The nanobody in this design run covers a largely hydrophobic patch on a bacterial HPr domain-containing protein, where helices present methionine, leucine and isoleucine side chains beside a more polar strand. The structures are all models, so every effect on binding is computed rather than measured.

The target sequence is: MPRCKQKITITNPHGLHARPASLFVQLANRYRAQIRLRKGGEEVDGKSIMGLLMLALEQGHTVELTTDGPDADQAAEALSQFLQRDEEPEPPKTVRGGARG

The starting nanobody is: QVQLQESGGGLVQPGGSLRLSCAASGSPVSSYAMGWYRQPPGKQREWVATITRPGFLFYADSVKGRFAISRDNAKNTVYLQMNDLKPEDTAVYYCNALRGLRESWGQGTQVTVSS

Backbone model:
């Protein structure tokens, strides 16, 4: 089966906050390929919203994108373009609290 | 090897509130991204909320402003405060701990919102 692996520097000015992360997952779910993102020693499922949020991706970070499956080339192209956009609209502000118990 | 046990589910009227608890053992909750998912009847499991290791909070659009995730490291417990409950919030709620590709799930707690 086709497999693509590439390193991508994120140029989205807001990184992968909740809304961009949600949009990334929606896009990833259109493809049959397995999708993995790796930053440093941490690898996550690109179809997992919690996984993406855990990576805490910001503008300027480099991530390794791996796609594996029948539509791996198409997925890689779409997802790399998503990560490299300079003009992504800022998502609506989320309720973000540094809650401490 | 973290083990998770949810509690606090039940039957509640629309507009009501519940607080779910997720008690962890075997590892500190502070070592994981912790989250809540839910599975409505006849539907796929869906993400609800996440608290990351540094403490950042994220919510699905359908629950923003109504639900609040929190973490108590001393009790090794994560909470989901659910306010203004609606019939569509009816689901089995699952606690999840994530580190890398490794996930641990609780067995779930039923929340039913019905008149």
């Amino acid at each position: 089966m086709p497999r693509c692996k590439q390193k991508i520097t994120i140029t989205n000015p807001h990184g992968l906050h909740a809304r961009p992360a949600s949009l990334f997952v929606q896009l990833a779910n259109r493809y049959r390929a397995q999708i993995r993102l790796r930053k440093g020693g941490e690898e996550v499922d690109g179809k997992s919203i919690m996984g993406l949020l855990m990576l805490a991706l910001e503008q300027g970070h480099t991530v390794e994108l791996t796609t594996d499956g029948p539509d791996a080339d198409q997925a890689a192209e779409a997802l790399s373009q998503f990560l490299q956009r300079d003009e992504e609209p800022e998502p609506p502000k989320t309720v973000r609290g540094g809650a401490r118990g | 090897q973290v083990q998770l046990q949810e509690s606090g589910g039940g039957l509640v009227q629309p507009g009501g509130s519940l607080r779910l608890s997720c008690a962890a053992s075997g590892s500190p909750v502070s070592s994981y991204a912790m989250g809540w998912y839910r599975q409505p009847p006849g539907k796929q499991r869906e993400w609800v909320a996440t608290i990351t290791r540094p403490g950042f909070l994220f919510y699905a659009d359908s629950v923003k402003g109504r639900f609040a995730i929190s973490r108590d490291n001393a009790k090794n417990t994560v909470y989901l405060q659910m306010n203004d409950l609606k019939p569509e919030d009816t689901a089995v709620y699952y606690c999840n701990a994530l580190r890398g590709l490794r996930e641990s799930w609780g067995q779930g707690t039923q929340v039913t919102v019905s008149s």

Residues are numbered sequentially along each chain, not by an antibody scheme. Each round makes substitutions in the template, the best nanobody so far.

Q: Binder Glu103, in CDR3, has no steady contact with the target. Is it true that Glu103 to Tyr would leave predicted binding unaffected?

A: No, predicted binding drops. The variant finds no reliable pose, and the contacts do not say why.

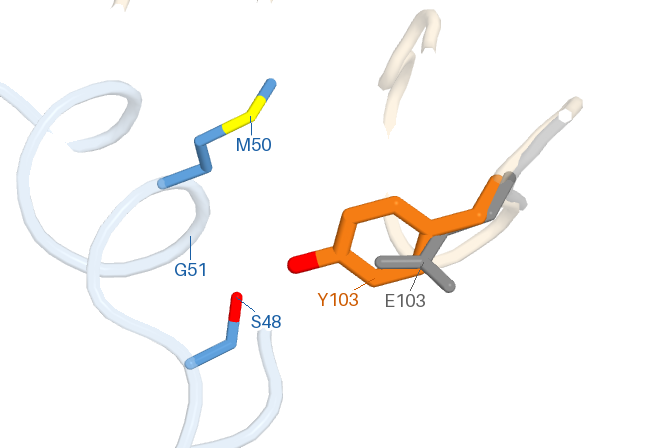
Glu103 to Tyr, overlaid on the template's pose near target Ser48, Met50 and Gly51, with the old side chain gray, the new one orange and the target blue. The close-ups each come from a single predicted structure, whose polar contacts are dashed; the text follows the consensus of the predictions, so the two can differ.

Q: Binder Leu98, also in CDR3, rests on target Met50 and Met54. What is the expected outcome of Leu98 to Tyr?

A: Binding likely improves, and this becomes the template. The pose shifts. Tyr98 keeps both methionines, adds target Val44, Ser48 and Gly51, and hydrogen bonds to the backbone of target Asp45. Binder Glu103 gains a hydrogen bond to target Ser48. A ring with a polar tip seems to suit this border between hydrophobic and polar surface.

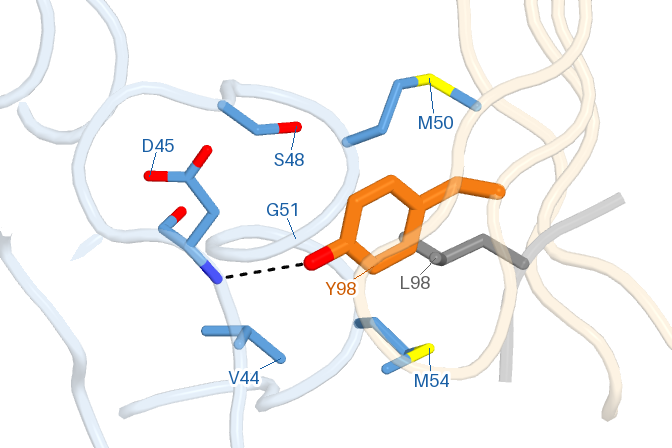
Leu98 to Tyr among target Val44, Asp45, Ser48, Met50, Gly51 and Met54.

Q: With Glu103 now bonded to target Ser48, does Glu103 to Tyr give a tighter or a looser predicted binder?

A: Looser. Tyr103 both bonds to and packs against Ser48, but binder Thr50 leaves target Met50, and binder Asp61 loses its salt bridge to target Arg19. The ring may disturb how the nanobody sits.

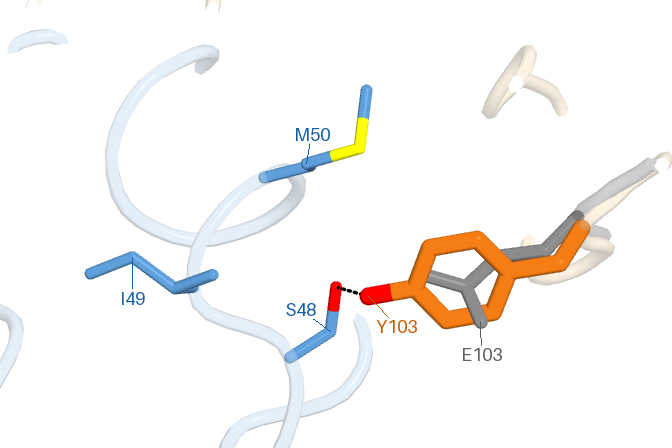
Glu103 to Tyr beside target Ser48, Ile49 and Met50.

Q: In CDR1, Ala33 and Met34 only graze target Met50, while Glu103 bonds to target Ser48. Would Ala33 to Val, Met34 to Phe and Glu103 to Tyr together leave modelled binding unchanged?

A: No, it falls sharply, and no convincing pose emerges. Crowding is plausible, but no single substitution can be blamed.

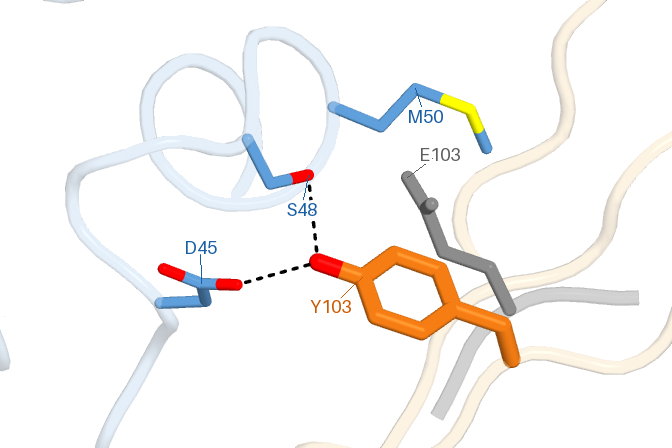
Glu103 to Tyr near target Asp45, Ser48 and Met50.

Q: Arg99, in the binder's CDR3, makes no lasting target contact. What should we expect from Arg99 to Lys?

A: Predicted binding is comparable, and the template stays. Lys99 makes no lasting contact either. The bond from binder Glu103 to target Ser48 disappears, suggesting that it contributes little.

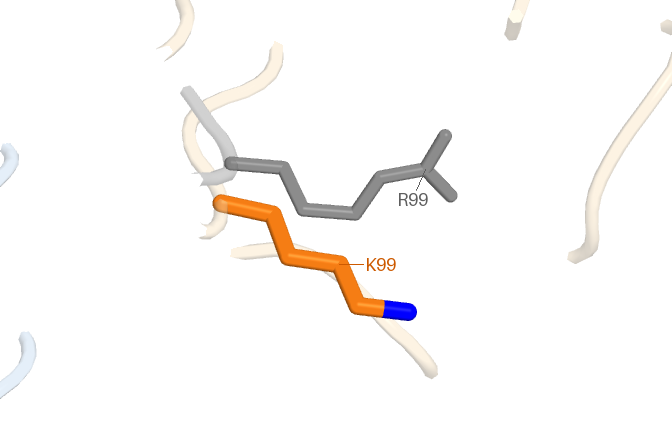
Arg99 to Lys, with no target residue close enough to draw.

Q: Tyr98 lies across target Val44, Ser48, Met50, Gly51 and Met54 and bonds to the Asp45 backbone. Is Tyr98 to Glu predicted to bind more tightly or more loosely?

A: Far more loosely, with no dependable pose. A carboxylate is probably costly to bury against methionines, especially near the target's acidic Asp45.

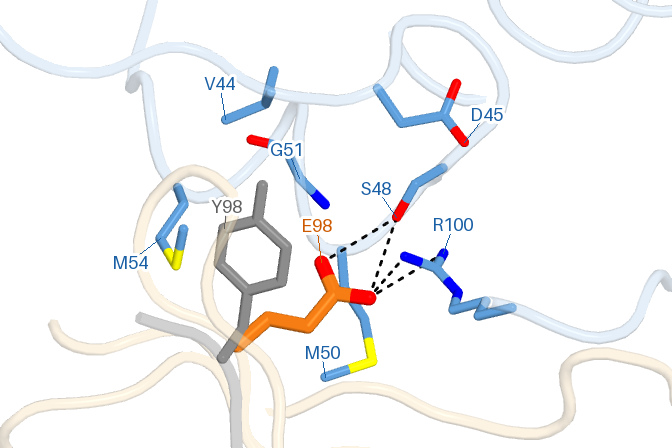
Tyr98 to Glu among target Val44, Asp45, Ser48, Met50, Met54 and Arg100.

Q: Is it true that Glu103 to Leu, which removes the group bonding to target Ser48, would leave predicted binding unaffected?

A: No, it drops. Leu103 packs against target Met50, while binder Asp61 loses its salt bridge. Extra hydrophobic contact here is apparently not enough.

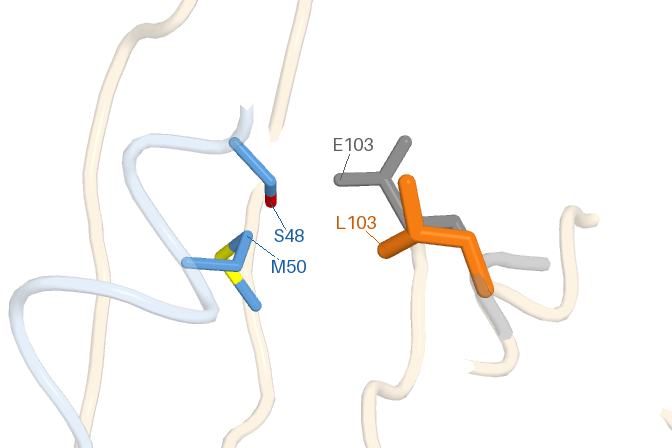
Glu103 to Leu beside target Ser48 and Met50.

Q: Binder Met34 and Gly35 brush target Met50, and binder Thr50, in CDR2, sits on target Met50 and Leu53. What is the expected outcome of Met34 to Trp, Gly35 to Tyr and Thr50 to Trp?

A: Binding is likely much impaired, and the model settles on no clear pose. Together, the large rings may fill the space that the target's helix needs.

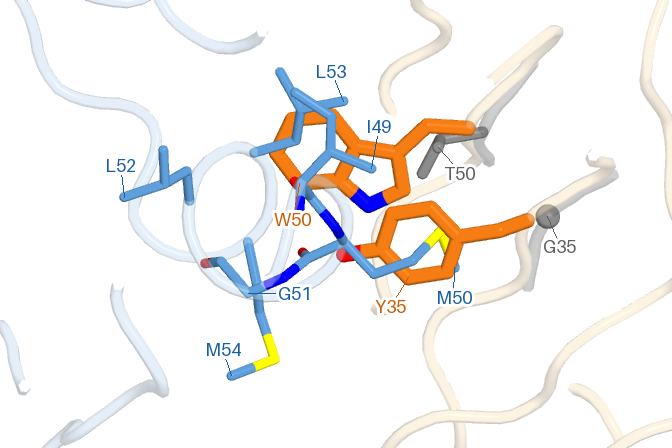
Thr50 to Trp and Gly35 to Tyr, overlaid on the template's pose near target Met50, Leu53 and Met54.

Q: Tyr98 spans the target from Val44 and Asp45 to Met54. Does Tyr98 to Ser tighten or loosen predicted binding?

A: It loosens it. Ser98 reaches only target Met50, and the salt bridge from binder Asp61 is lost. Serine is probably too short to replace the ring's packing and hydrogen bond.

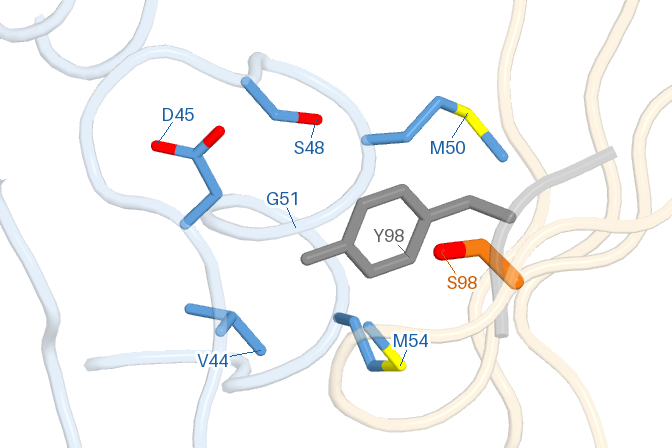
Tyr98 to Ser among target Val44, Asp45, Ser48, Met50 and Met54.

Q: Binder Arg53, in CDR2, forms a salt bridge with target Glu42. Would Arg53 to Lys leave modelled binding unchanged?

A: Yes, essentially, and the template stays. Lys53 keeps the bridge, so either positive side chain seems to serve. Binder Asp61 loses its own bridge without evident cost, so that loss alone is unlikely to explain the earlier drops.

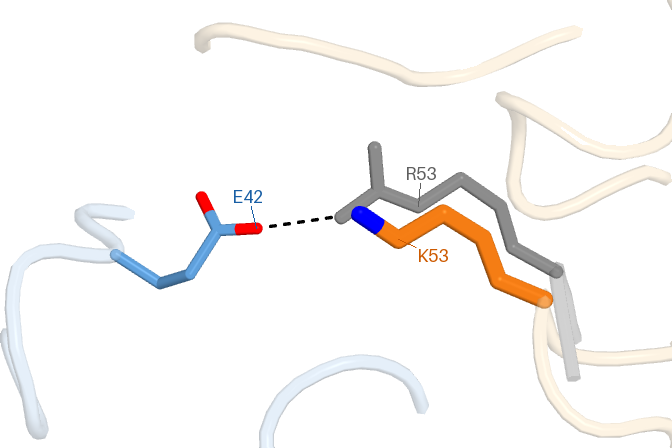
Arg53 to Lys opposite target Glu42.

Q: Leu101, in the binder's CDR3, lies against target Arg36, Glu43, Val44 and Asp45. What should we expect from Leu101 to Tyr?

A: Binding is likely impaired. Tyr101 keeps the other contacts but loses Glu43. A flat, longer ring may fit these strands less well than branched leucine.

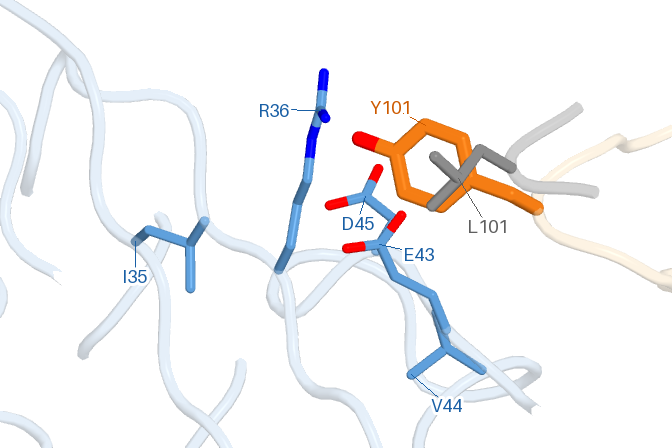
Leu101 to Tyr beside target Arg36, Glu43, Val44 and Asp45.

Q: Phe58, in the binder's CDR2, rests on target Leu53. Is the Phe58 to Tyr variant a tighter or a looser predicted binder?

A: Tighter, and it becomes the template. Tyr58 rests on the same leucine, so the contacts do not explain the gain. The hydroxyl may suit a partly exposed ring.

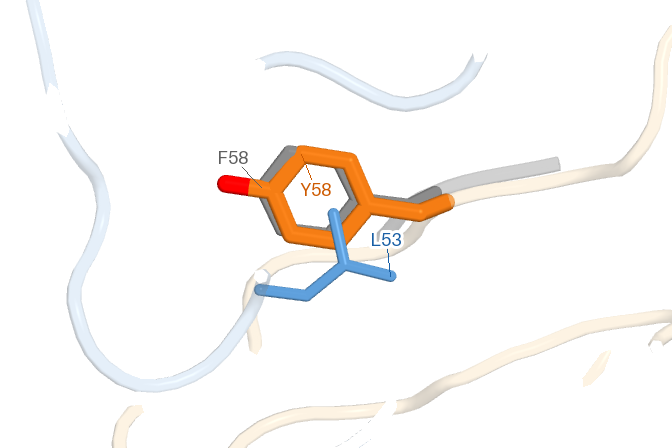
Phe58 to Tyr against target Leu53.

Q: In this template Glu103 still bonds to target Ser48. Is it true that Glu103 to Tyr would now leave predicted binding unaffected?

A: No, it falls steeply. Tyr103 bonds to and packs against Ser48, and binder Thr52 gains contact with target Leu53. Nothing in these contacts accounts for the fall.

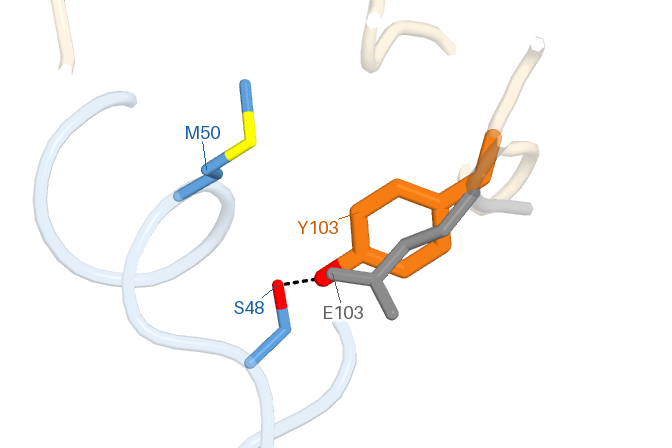
Glu103 to Tyr near target Ser48 and Met50.

Q: Tyr98 retains its broad footprint and now also packs against target Asp45. What is the expected outcome of Tyr98 to Ser here?

A: Binding is likely impaired. Ser98 touches target Met50 and Met54 but gives up the rest, including the backbone hydrogen bond, which again suggests too little reach.

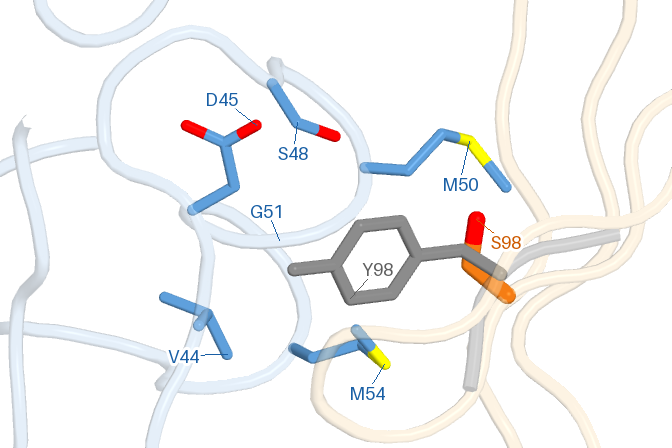
Tyr98 to Ser facing target Val44, Asp45, Ser48, Met50 and Met54.

Q: Tyr59, in the binder's CDR2, hardly meets target Ala18. Does Tyr59 to His tighten or loosen predicted binding?

A: Neither, and the template stays. His59 is just as marginal, so the change probably lies too far out to matter.

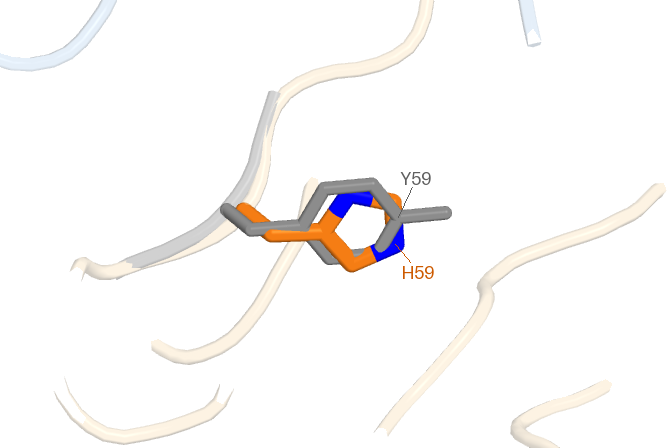
Tyr59 to His, with the old binder overlaid on the new pose and no target residue close enough to draw.

Q: In CDR3, Tyr98 covers target Met50, Met54 and their neighbors, Arg102 has no steady contact, and Glu103 bonds to target Ser48. Would Tyr98 to Asn, Arg102 to Ser and Glu103 to Tyr together leave modelled binding unchanged?

A: No, it rises, and all three enter the template. The pose shifts and engages the target's C-terminal tail. Asn98 keeps both methionines and hydrogen bonds to target Ser48 and the backbone of target Gly101. Tyr103 packs on that glycine, while Ser102 makes no steady contact. Binder Tyr37 gains target Ala99 and Arg100, bonding to the latter's backbone, though binder Leu101 leaves target Asp45.

The tail contacts may explain why Tyr103, harmful alone, is accommodated here, but the credit belongs to the combination.

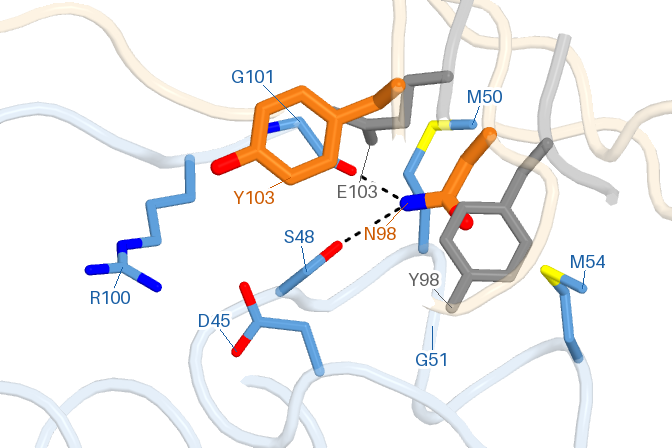
Tyr98 to Asn and Glu103 to Tyr among target Ser48, Met50, Met54, Arg100 and Gly101.

Q: Binder Tyr58 packs against target Ala18 and Leu53. What should we expect from Tyr58 to Arg?

A: Binding is likely much impaired. Arg58 keeps only Leu53, binder Thr50 loses that leucine, and binder Gln44 leaves target Gly98. A flexible, charged chain probably covers this hydrophobic spot less well than either aromatic ring.

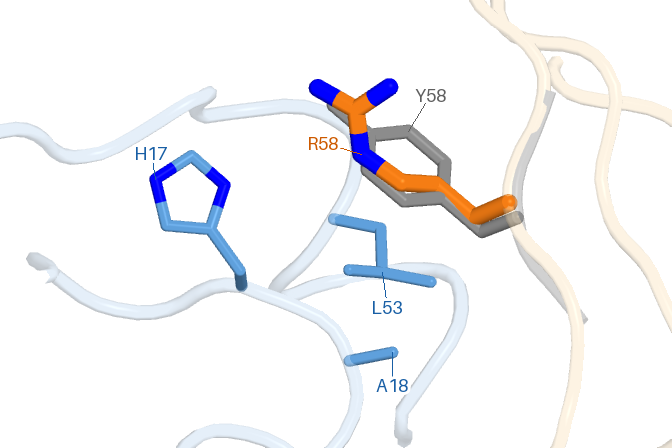
Tyr58 to Arg near target His17, Ala18 and Leu53.

Q: Binder Thr50 sits on target Met50 and Leu53, Arg53 pairs with target Glu42, and Tyr59 skims target Ala18. Do Thr50 to Tyr, Arg53 to Gly and Tyr59 to Ile together give a tighter or a looser predicted binder?

A: Far looser, with no credible pose. Bulk at position 50 and removal of the salt bridge are both suspects, but their effects cannot be separated.

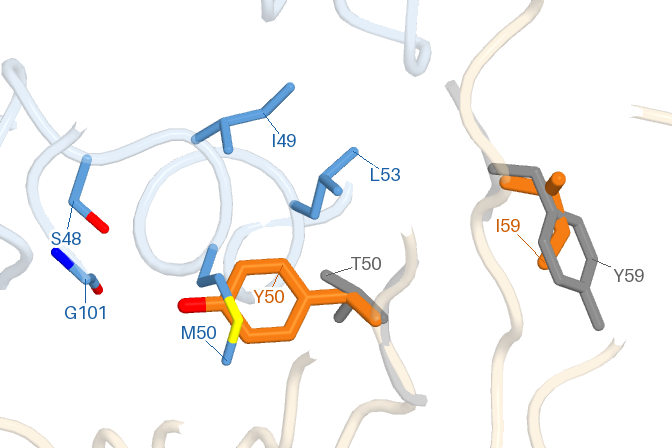
Thr50 to Tyr and Tyr59 to Ile, overlaid on the template's pose near target Ile49, Met50 and Leu53.

The best design overall carries Phe58 to Tyr, Leu98 to Asn (by way of Tyr), Arg102 to Ser and Glu103 to Tyr. It is predicted to bind far better than the start, with a moderately confident interface.

Its sequence is: QVQLQESGGGLVQPGGSLRLSCAASGSPVSSYAMGWYRQPPGKQREWVATITRPGFLYYADSVKGRFAISRDNAKNTVYLQMNDLKPEDTAVYYCNANRGLSYSWGQGTQVTVSS

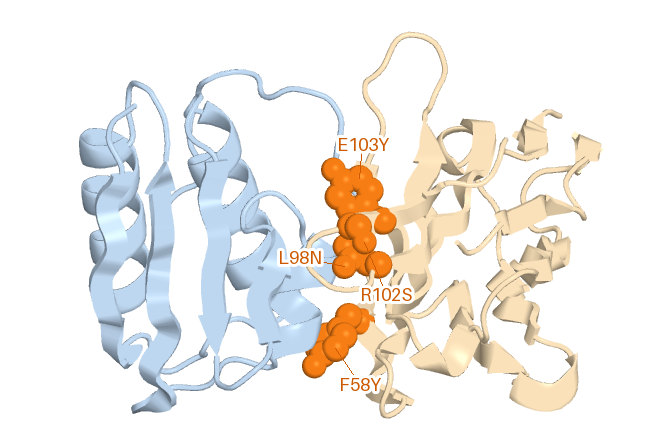
The final complex, with the target pale blue, the binder pale orange and side chains that differ from the start as orange spheres.

The predictions favor covering target Ile49, Met50, Leu53 and Met54 with binder Tyr37 and Trp47, small residues at 33 and 50, and an aromatic ring at 58, preferably tyrosine. Position 98 does best with a neutral side chain that both packs and hydrogen bonds: tyrosine, or asparagine alongside Ser102 and Tyr103. At the rim, leucine at 101 suits the target's strands, and arginine or lysine at 53 pairs with target Glu42. In the final model, binder Tyr37, Gln44, Arg45, Tyr103 and Trp105 also hold the target's tail, although such a glycine-rich end may be mobile.

The predictions disfavor glutamate or serine at 98, arginine at 58, tyrosine at 101, tyrosine or leucine introduced alone at 103, and combinations that add bulk at 33 to 35 or 50.